# Editing a minibinder against receptor-type tyrosine-protein phosphatase delta

The target, a fibronectin type-III domain of the mouse protein: VPGKPRLVINHTQMNTALIQWHPPVDTFGPLQGYRLKFGRKDMEPLTTLEFSEKEDHFTATDIHKGASYVFRLSARNKVGFGEEMVKEISVPEE

The starting binder, 94 residues long: QERRLFKLRIDEDGTVTDENVGSEELRRLVQRIKELLREIYREDPEYLREEGLPYVVTAGSESQFRQVLEFIIRRAERALEEVRRRRARRRRRR

Here is the predicted structure of the unmutated complex.
Amino acid sequence: VPGKPRLVINHTQMNTALIQWHPPVDTFGPLQGYRLKFGRKDMEPLTTLEFSEKEDHFTATDIHKGASYVFRLSARNKVGFGEEMVKEISVPEE
Amino acid sequence: QERRLFKLRIDEDGTVTDENVGSEELRRLVQRIKELLREIYREDPEYLREEGLPYVVTAGSESQFRQVLEFIIRRAERALEEVRRRRARRRRRR
């Protein structure tokens, strides 16, 4: 399975977050895509979405002020999904 | 009691399975996805498998589910355009 992708998150506009990623250093074969899990911290289940290997970003909406969110991203090859890169953000009240 | 989850699964052959899709708006979005995937599969049966459109989507809120469904629709529309363009090129280049 591939290694961890790199993941960067920026709060871009009111109530949104831009999630950007790059392939893992070690993919162990051709990449076939990514899986993003995200949602409010400590609230299960997370929303899951899969992407092709050609995609490198997603914009999440409905990001509430004063809340914290977790994002988990993994890459896939023919063997399966690899280890997740995990990031958290806390959205300011203002 | 378990929180209600909104679920959508898209298999490699374009088959869509959904759970707990309660509102008319969400049903319309799911129906649109089904129509698009059927057309993509009809134009190129291997495209969905090769280009990574099988999805597993779960969400705990209607707004996040809607956001993801709208994303899938936009991606499927682009995919259908690409598949039709590829087929047109093949017919002309014989």

The site centred on the target's strand from Thr47 to Phe51, the loop after it, and the neighbouring strand from His57 to Thr61. The binder paired its third strand with the first of these and laid its third helix over target Leu49, Phe51 and Phe58. Structures and binding changes alike were predicted by computer, with nothing measured at the bench.

## The helix and the paired strand

When introduced together, Gln67→Asn + Phe71→Trp improved predicted binding. Binder Asn67 kept a hydrogen bond to target Thr61 but no longer lay against Phe58 and Ala60. The new tryptophan covered target Phe51 and Phe58, giving up the phenylalanine's contact with Leu49, which binder Val57 now touched. A broad indole plausibly suited this aromatic patch, though neither edit was tested alone. This mutant became the current lead.

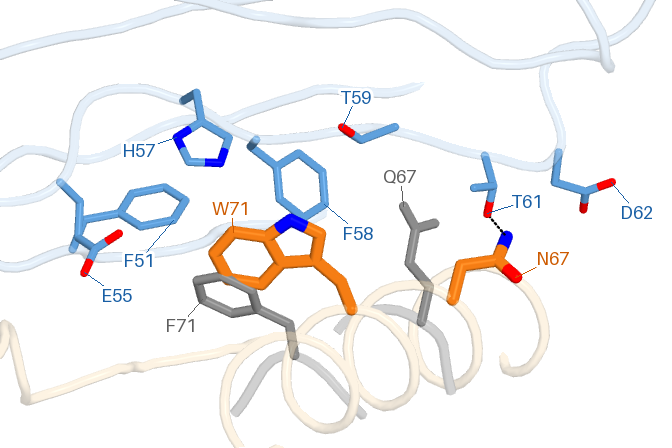
Gln67→Asn + Phe71→Trp near target Phe51, Phe58 and Thr61, with old side chains gray, new ones orange and target residues blue. These views use one predicted model apiece and draw its polar contacts as dashes; only those that persist from model to model count as bonds in the text.

Tyr55→His had no real effect on predicted binding. The tyrosine, in the binder's strand, had rested on target Phe51; histidine kept that contact and added hydrogen bonds to the backbone of Glu50 and Ser52. Binder Trp71 lost touch with target Phe51, however, so gains and losses may have cancelled. Tyrosine stayed.

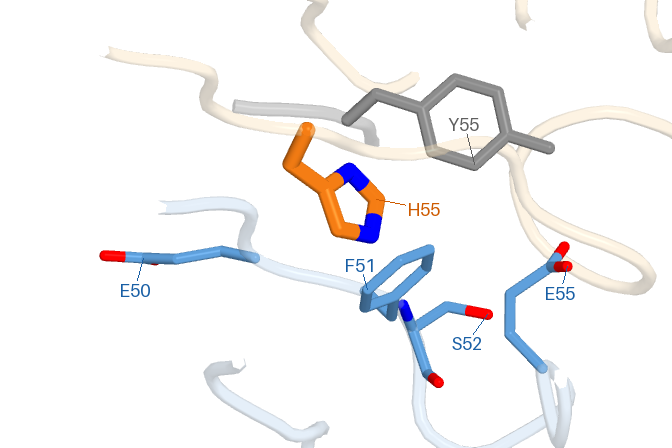
Tyr55→His beside target Glu50, Phe51, Ser52 and Glu55.

With Val68→Pro, the predicted change in binding was a large increase. In the binder's helix, valine had touched target Leu49 and Phe58, whereas proline sat against Thr47 and Leu49. Next door, binder Asn67 gained contact with target Phe58 and a hydrogen bond to the Thr59 backbone. Proline usually disturbs a helix, but its compact, nonpolar ring may have let this one settle better on the sheet. The mutant took over as the current lead.

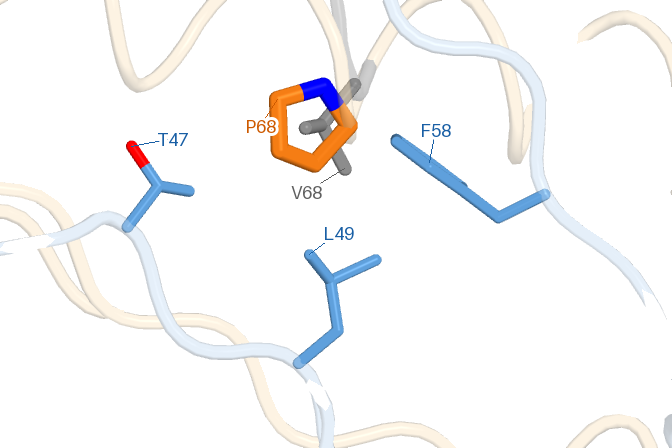
Val68→Pro against target Thr47, Leu49 and Phe58.

What Thr58→His did, basically, was leave predicted binding as it was. Both binder residues paired with target Thr48 through the backbone, an interaction that need not depend on the side chain. The edit was not kept.

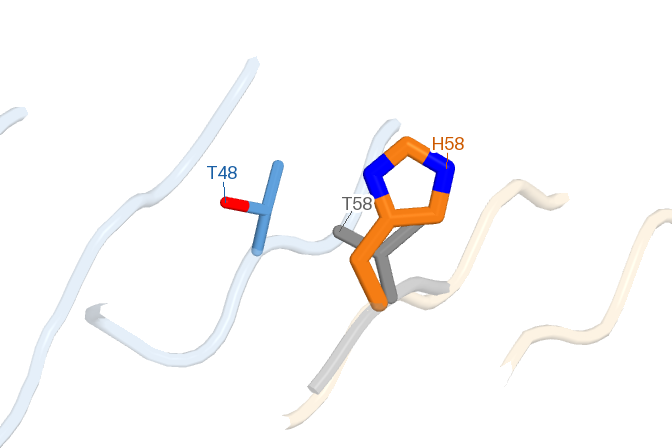
Thr58→His opposite target Thr48.

## The loops flanking the strand

Leu53→Lys took predicted binding below that of the current lead. The leucine, in the binder loop before the strand, had only grazed target Glu55; lysine lay against Ser52 and formed a salt bridge with Glu53. The contacts did not explain the decline, though exposed salt bridges often earn little in competition with water.

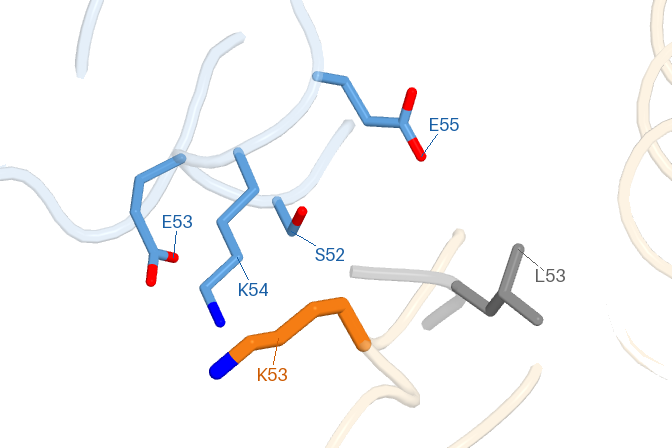
Leu53→Lys near target Ser52, Glu53, Lys54 and Glu55.

Introduced into the binder loop after the strand, Gly60→Gln impaired predicted binding. Glycine had scarcely reached target Pro45, and glutamine packed against it. The loop may have needed glycine's backbone freedom more than the extra contact.

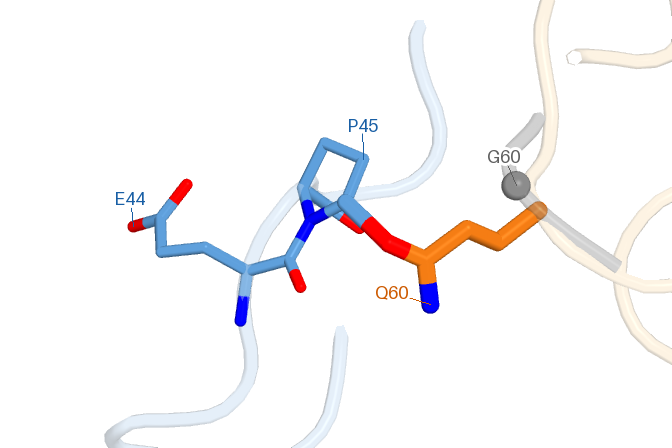
Gly60→Gln beside target Glu44 and Pro45.

## Around the target's leucine

Val57→Ile + Arg66→Ser was predicted to be strongly unfavorable. Isoleucine rested on target Leu49 as valine had, while serine gave up the arginine's faint contact with target Asp62. Crowding in the binder's strand or a less stable helix could have been responsible, but the contacts changed too little to say.

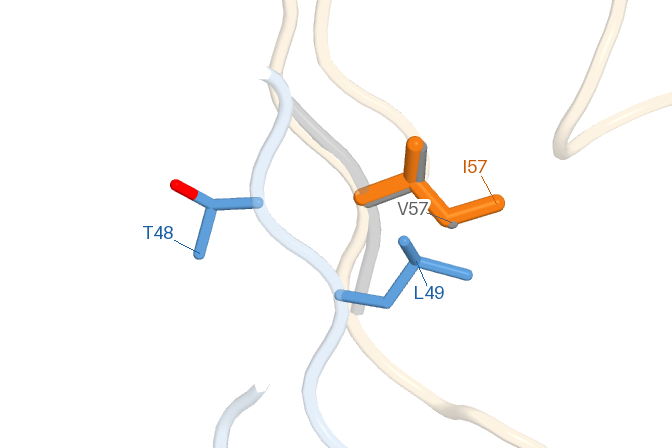
Val57→Ile next to target Thr48 and Leu49.

For Pro68→Glu, the computed change was a large decrease in binding. Proline had nestled against target Thr47 and Leu49, and with glutamate the binder could not be placed reliably. Since valine and proline had both been accommodated, the likely problem was a charge forced into a largely nonpolar spot.

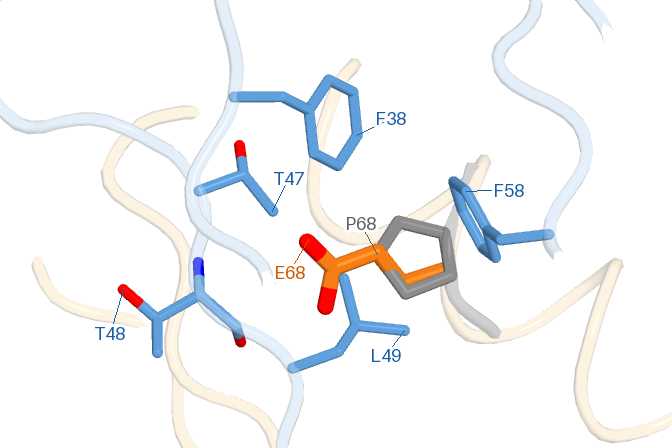
Pro68→Glu, laid onto the earlier design's pose, near target Phe38, Thr47, Leu49 and Phe58.

What Glu51→Asp + Val57→Thr did was sharply reduce predicted binding. Aspartate, in the binder's second helix, turned a marginal contact with target Lys54 into a salt bridge. Threonine, though, only brushed target Leu49, where valine had packed, and the backbone bonds from binder Val56 and Thr58 to target Glu50 and Thr48 disappeared. A polar group at 57 may have loosened the strand pairing, although the two edits were not separated.

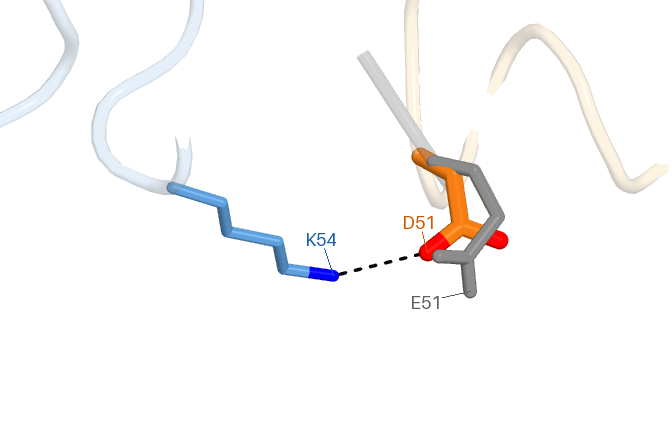
Glu51→Asp beside target Lys54, with the old binder laid onto the new pose.

## The rim of the site

Glu51→Ile + Gly60→Glu left predicted binding down against the current lead. Isoleucine made no lasting contact where the original glutamate had skirted target Lys54 and Glu55. The new glutamate at 60 leaned on target Pro45, and binder Trp71 slipped off target Phe51. The result echoed the earlier replacement of this glycine, but either edit could have contributed.

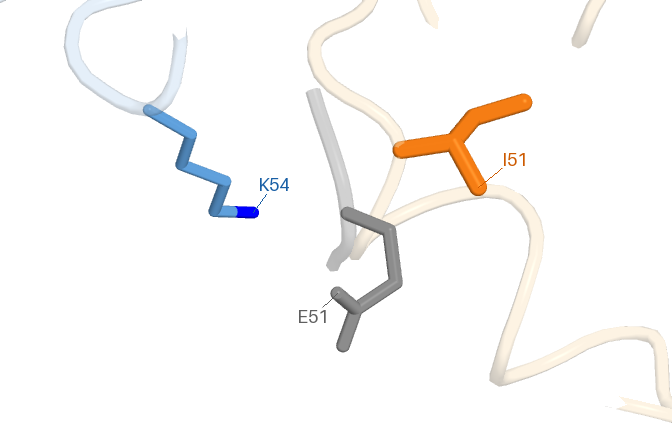
Glu51→Ile near target Lys54.

When introduced alone, Gly60→Leu weakened predicted binding. Leucine also packed against target Pro45, which glycine had hardly touched. Neutral polar, acidic and hydrophobic replacements had now all appeared in poorer mutants, suggesting that the binder loop did best without a side chain here.

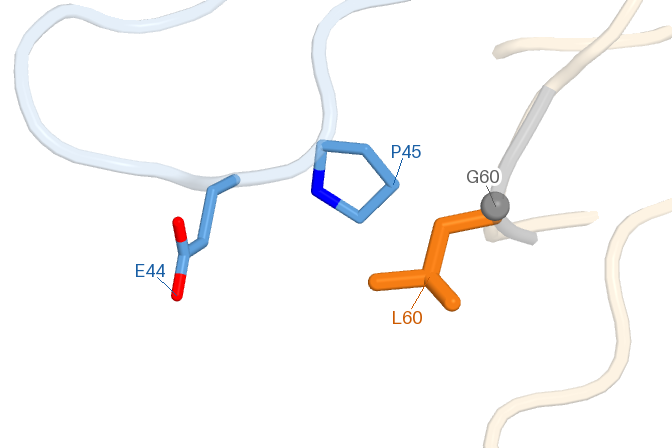
Gly60→Leu beside target Glu44 and Pro45.

Pro54→Arg was strongly favorable in the prediction. Proline, just ahead of the binder's strand, had only skimmed target Glu50, Phe51 and Ser52. Arginine lay along Ser52, formed a salt bridge with Glu53 and hydrogen-bonded to the backbone of Gln32. Its reach and several hydrogen-bond donors apparently outweighed the nearby positive charge of target Arg76. This mutant became the current lead.

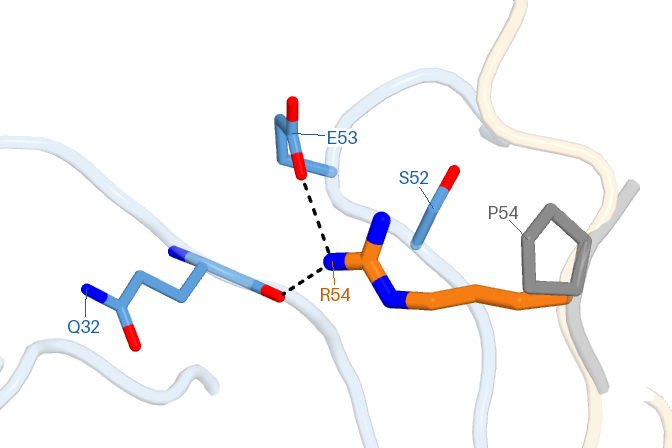
Pro54→Arg with target Gln32, Ser52 and Glu53.

For Glu50→Gln + Glu51→Lys, the predicted change in binding was essentially none. Both binder positions stayed at the fringe of target Lys54, with 51 also near Ser52. Even a charge reversal went unnoticed, presumably because these side chains mostly faced water. The edits were not carried forward.

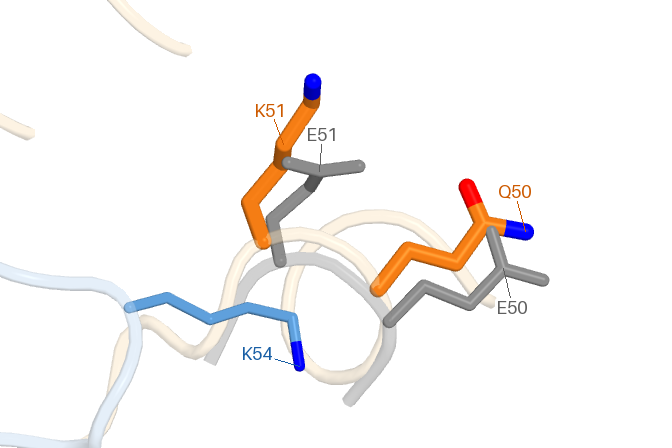
Glu50→Gln + Glu51→Lys near target Lys54.

## The start of the paired strand

What Gly22→Ser + Val56→Pro did was greatly reduce predicted binding. Binder position 22 had no stable target contact either way, and proline retained valine's packing and a backbone bond with target Glu50. Yet binder Gly52 lost its hydrogen bond to target Ser52, and binder Arg54 let go of target Gln32 and Ser52. Proline's restricted backbone may have displaced the preceding loop, though an effect of the serine on the fold could not be excluded.

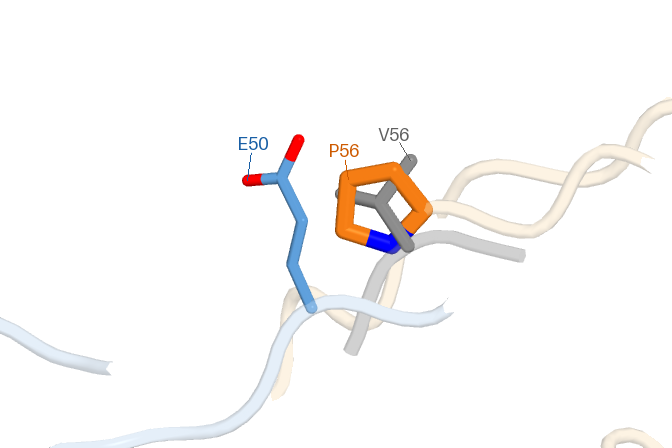
Val56→Pro opposite target Glu50.

Tyr55→Leu brought predicted binding down relative to the current lead. By now the tyrosine touched target Phe51 and hydrogen-bonded to Glu55. Leucine kept the Phe51 contact but had no polar group to offer Glu55, and binder Trp71 lost contact with target His57. Hydrophobic bulk alone seemed insufficient.

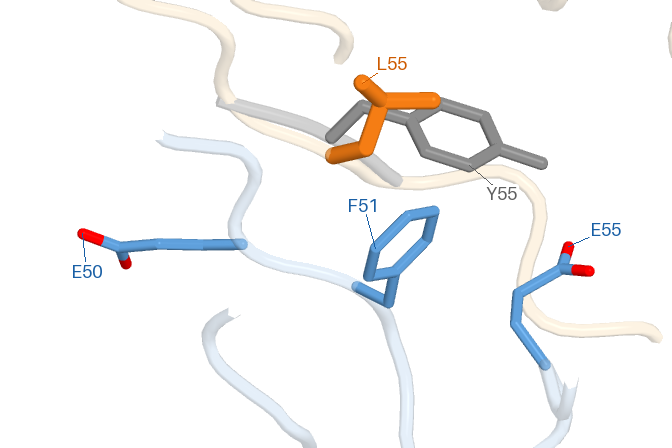
Tyr55→Leu near target Glu50, Phe51 and Glu55.

Introduced at the same position, Tyr55→Arg impaired predicted binding. Arginine formed a salt bridge with target Glu55 and a hydrogen bond to the Glu50 backbone, but abandoned Phe51. Binder Gly52 and Arg54 again lost their hydrogen bonds to the target. Together with the neutral histidine result in an earlier lead, this suggested a preference for a ring that could both rest on Phe51 and hydrogen-bond.

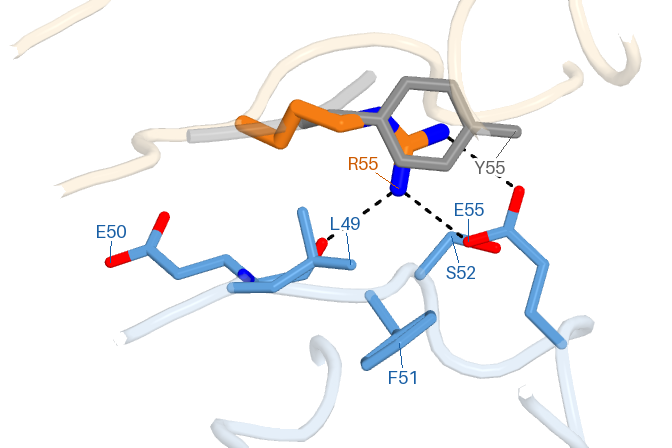
Tyr55→Arg among target Leu49, Glu50, Phe51, Ser52 and Glu55.

## The whole interface

The best design carried Pro54→Arg + Gln67→Asn + Val68→Pro + Phe71→Trp. Its interface was modelled with confidence, and its predicted binding was far better than that of the starting binder.

Its sequence: QERRLFKLRIDEDGTVTDENVGSEELRRLVQRIKELLREIYREDPEYLREEGLRYVVTAGSESQFRNPLEWIIRRAERALEEVRRRRARRRRRR

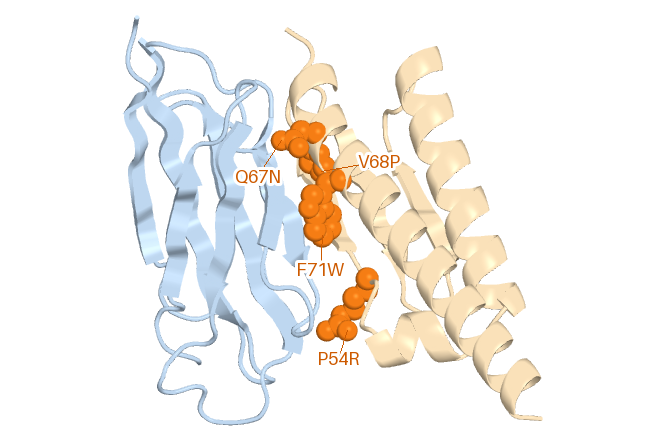
The final complex, with the target pale blue, the binder pale orange and side chains that differ from the start as orange spheres.

The predictions favored a binder that paired its backbone at 56 and 58 with target Glu50 and Thr48 while covering the hydrophobic patch alongside. That meant a compact nonpolar residue at binder 68, best of all proline, over target Leu49, with valine retained at 57. Tryptophan at 71 covered target Phe51, His57 and Phe58, and asparagine at 67 hydrogen-bonded to the Thr59–Thr61 stretch, although these two were supported only as a pair.

At the target's acidic loop, the predictions favored arginine at binder 54, reaching Glu53 and the Gln32 backbone, and a polar aromatic at 55, against Phe51. Binder Arg75, never edited, supplied a salt bridge to target Glu55. They disfavored glutamate at binder 68, lysine at 53, leucine or arginine at 55 and each replacement of Gly60. Proline at 56 and isoleucine or threonine at 57 were also suspect, on the weaker evidence of double mutants. An added salt bridge was no guarantee of better predicted binding, especially when the strand pairing or the preceding loop lost its hold.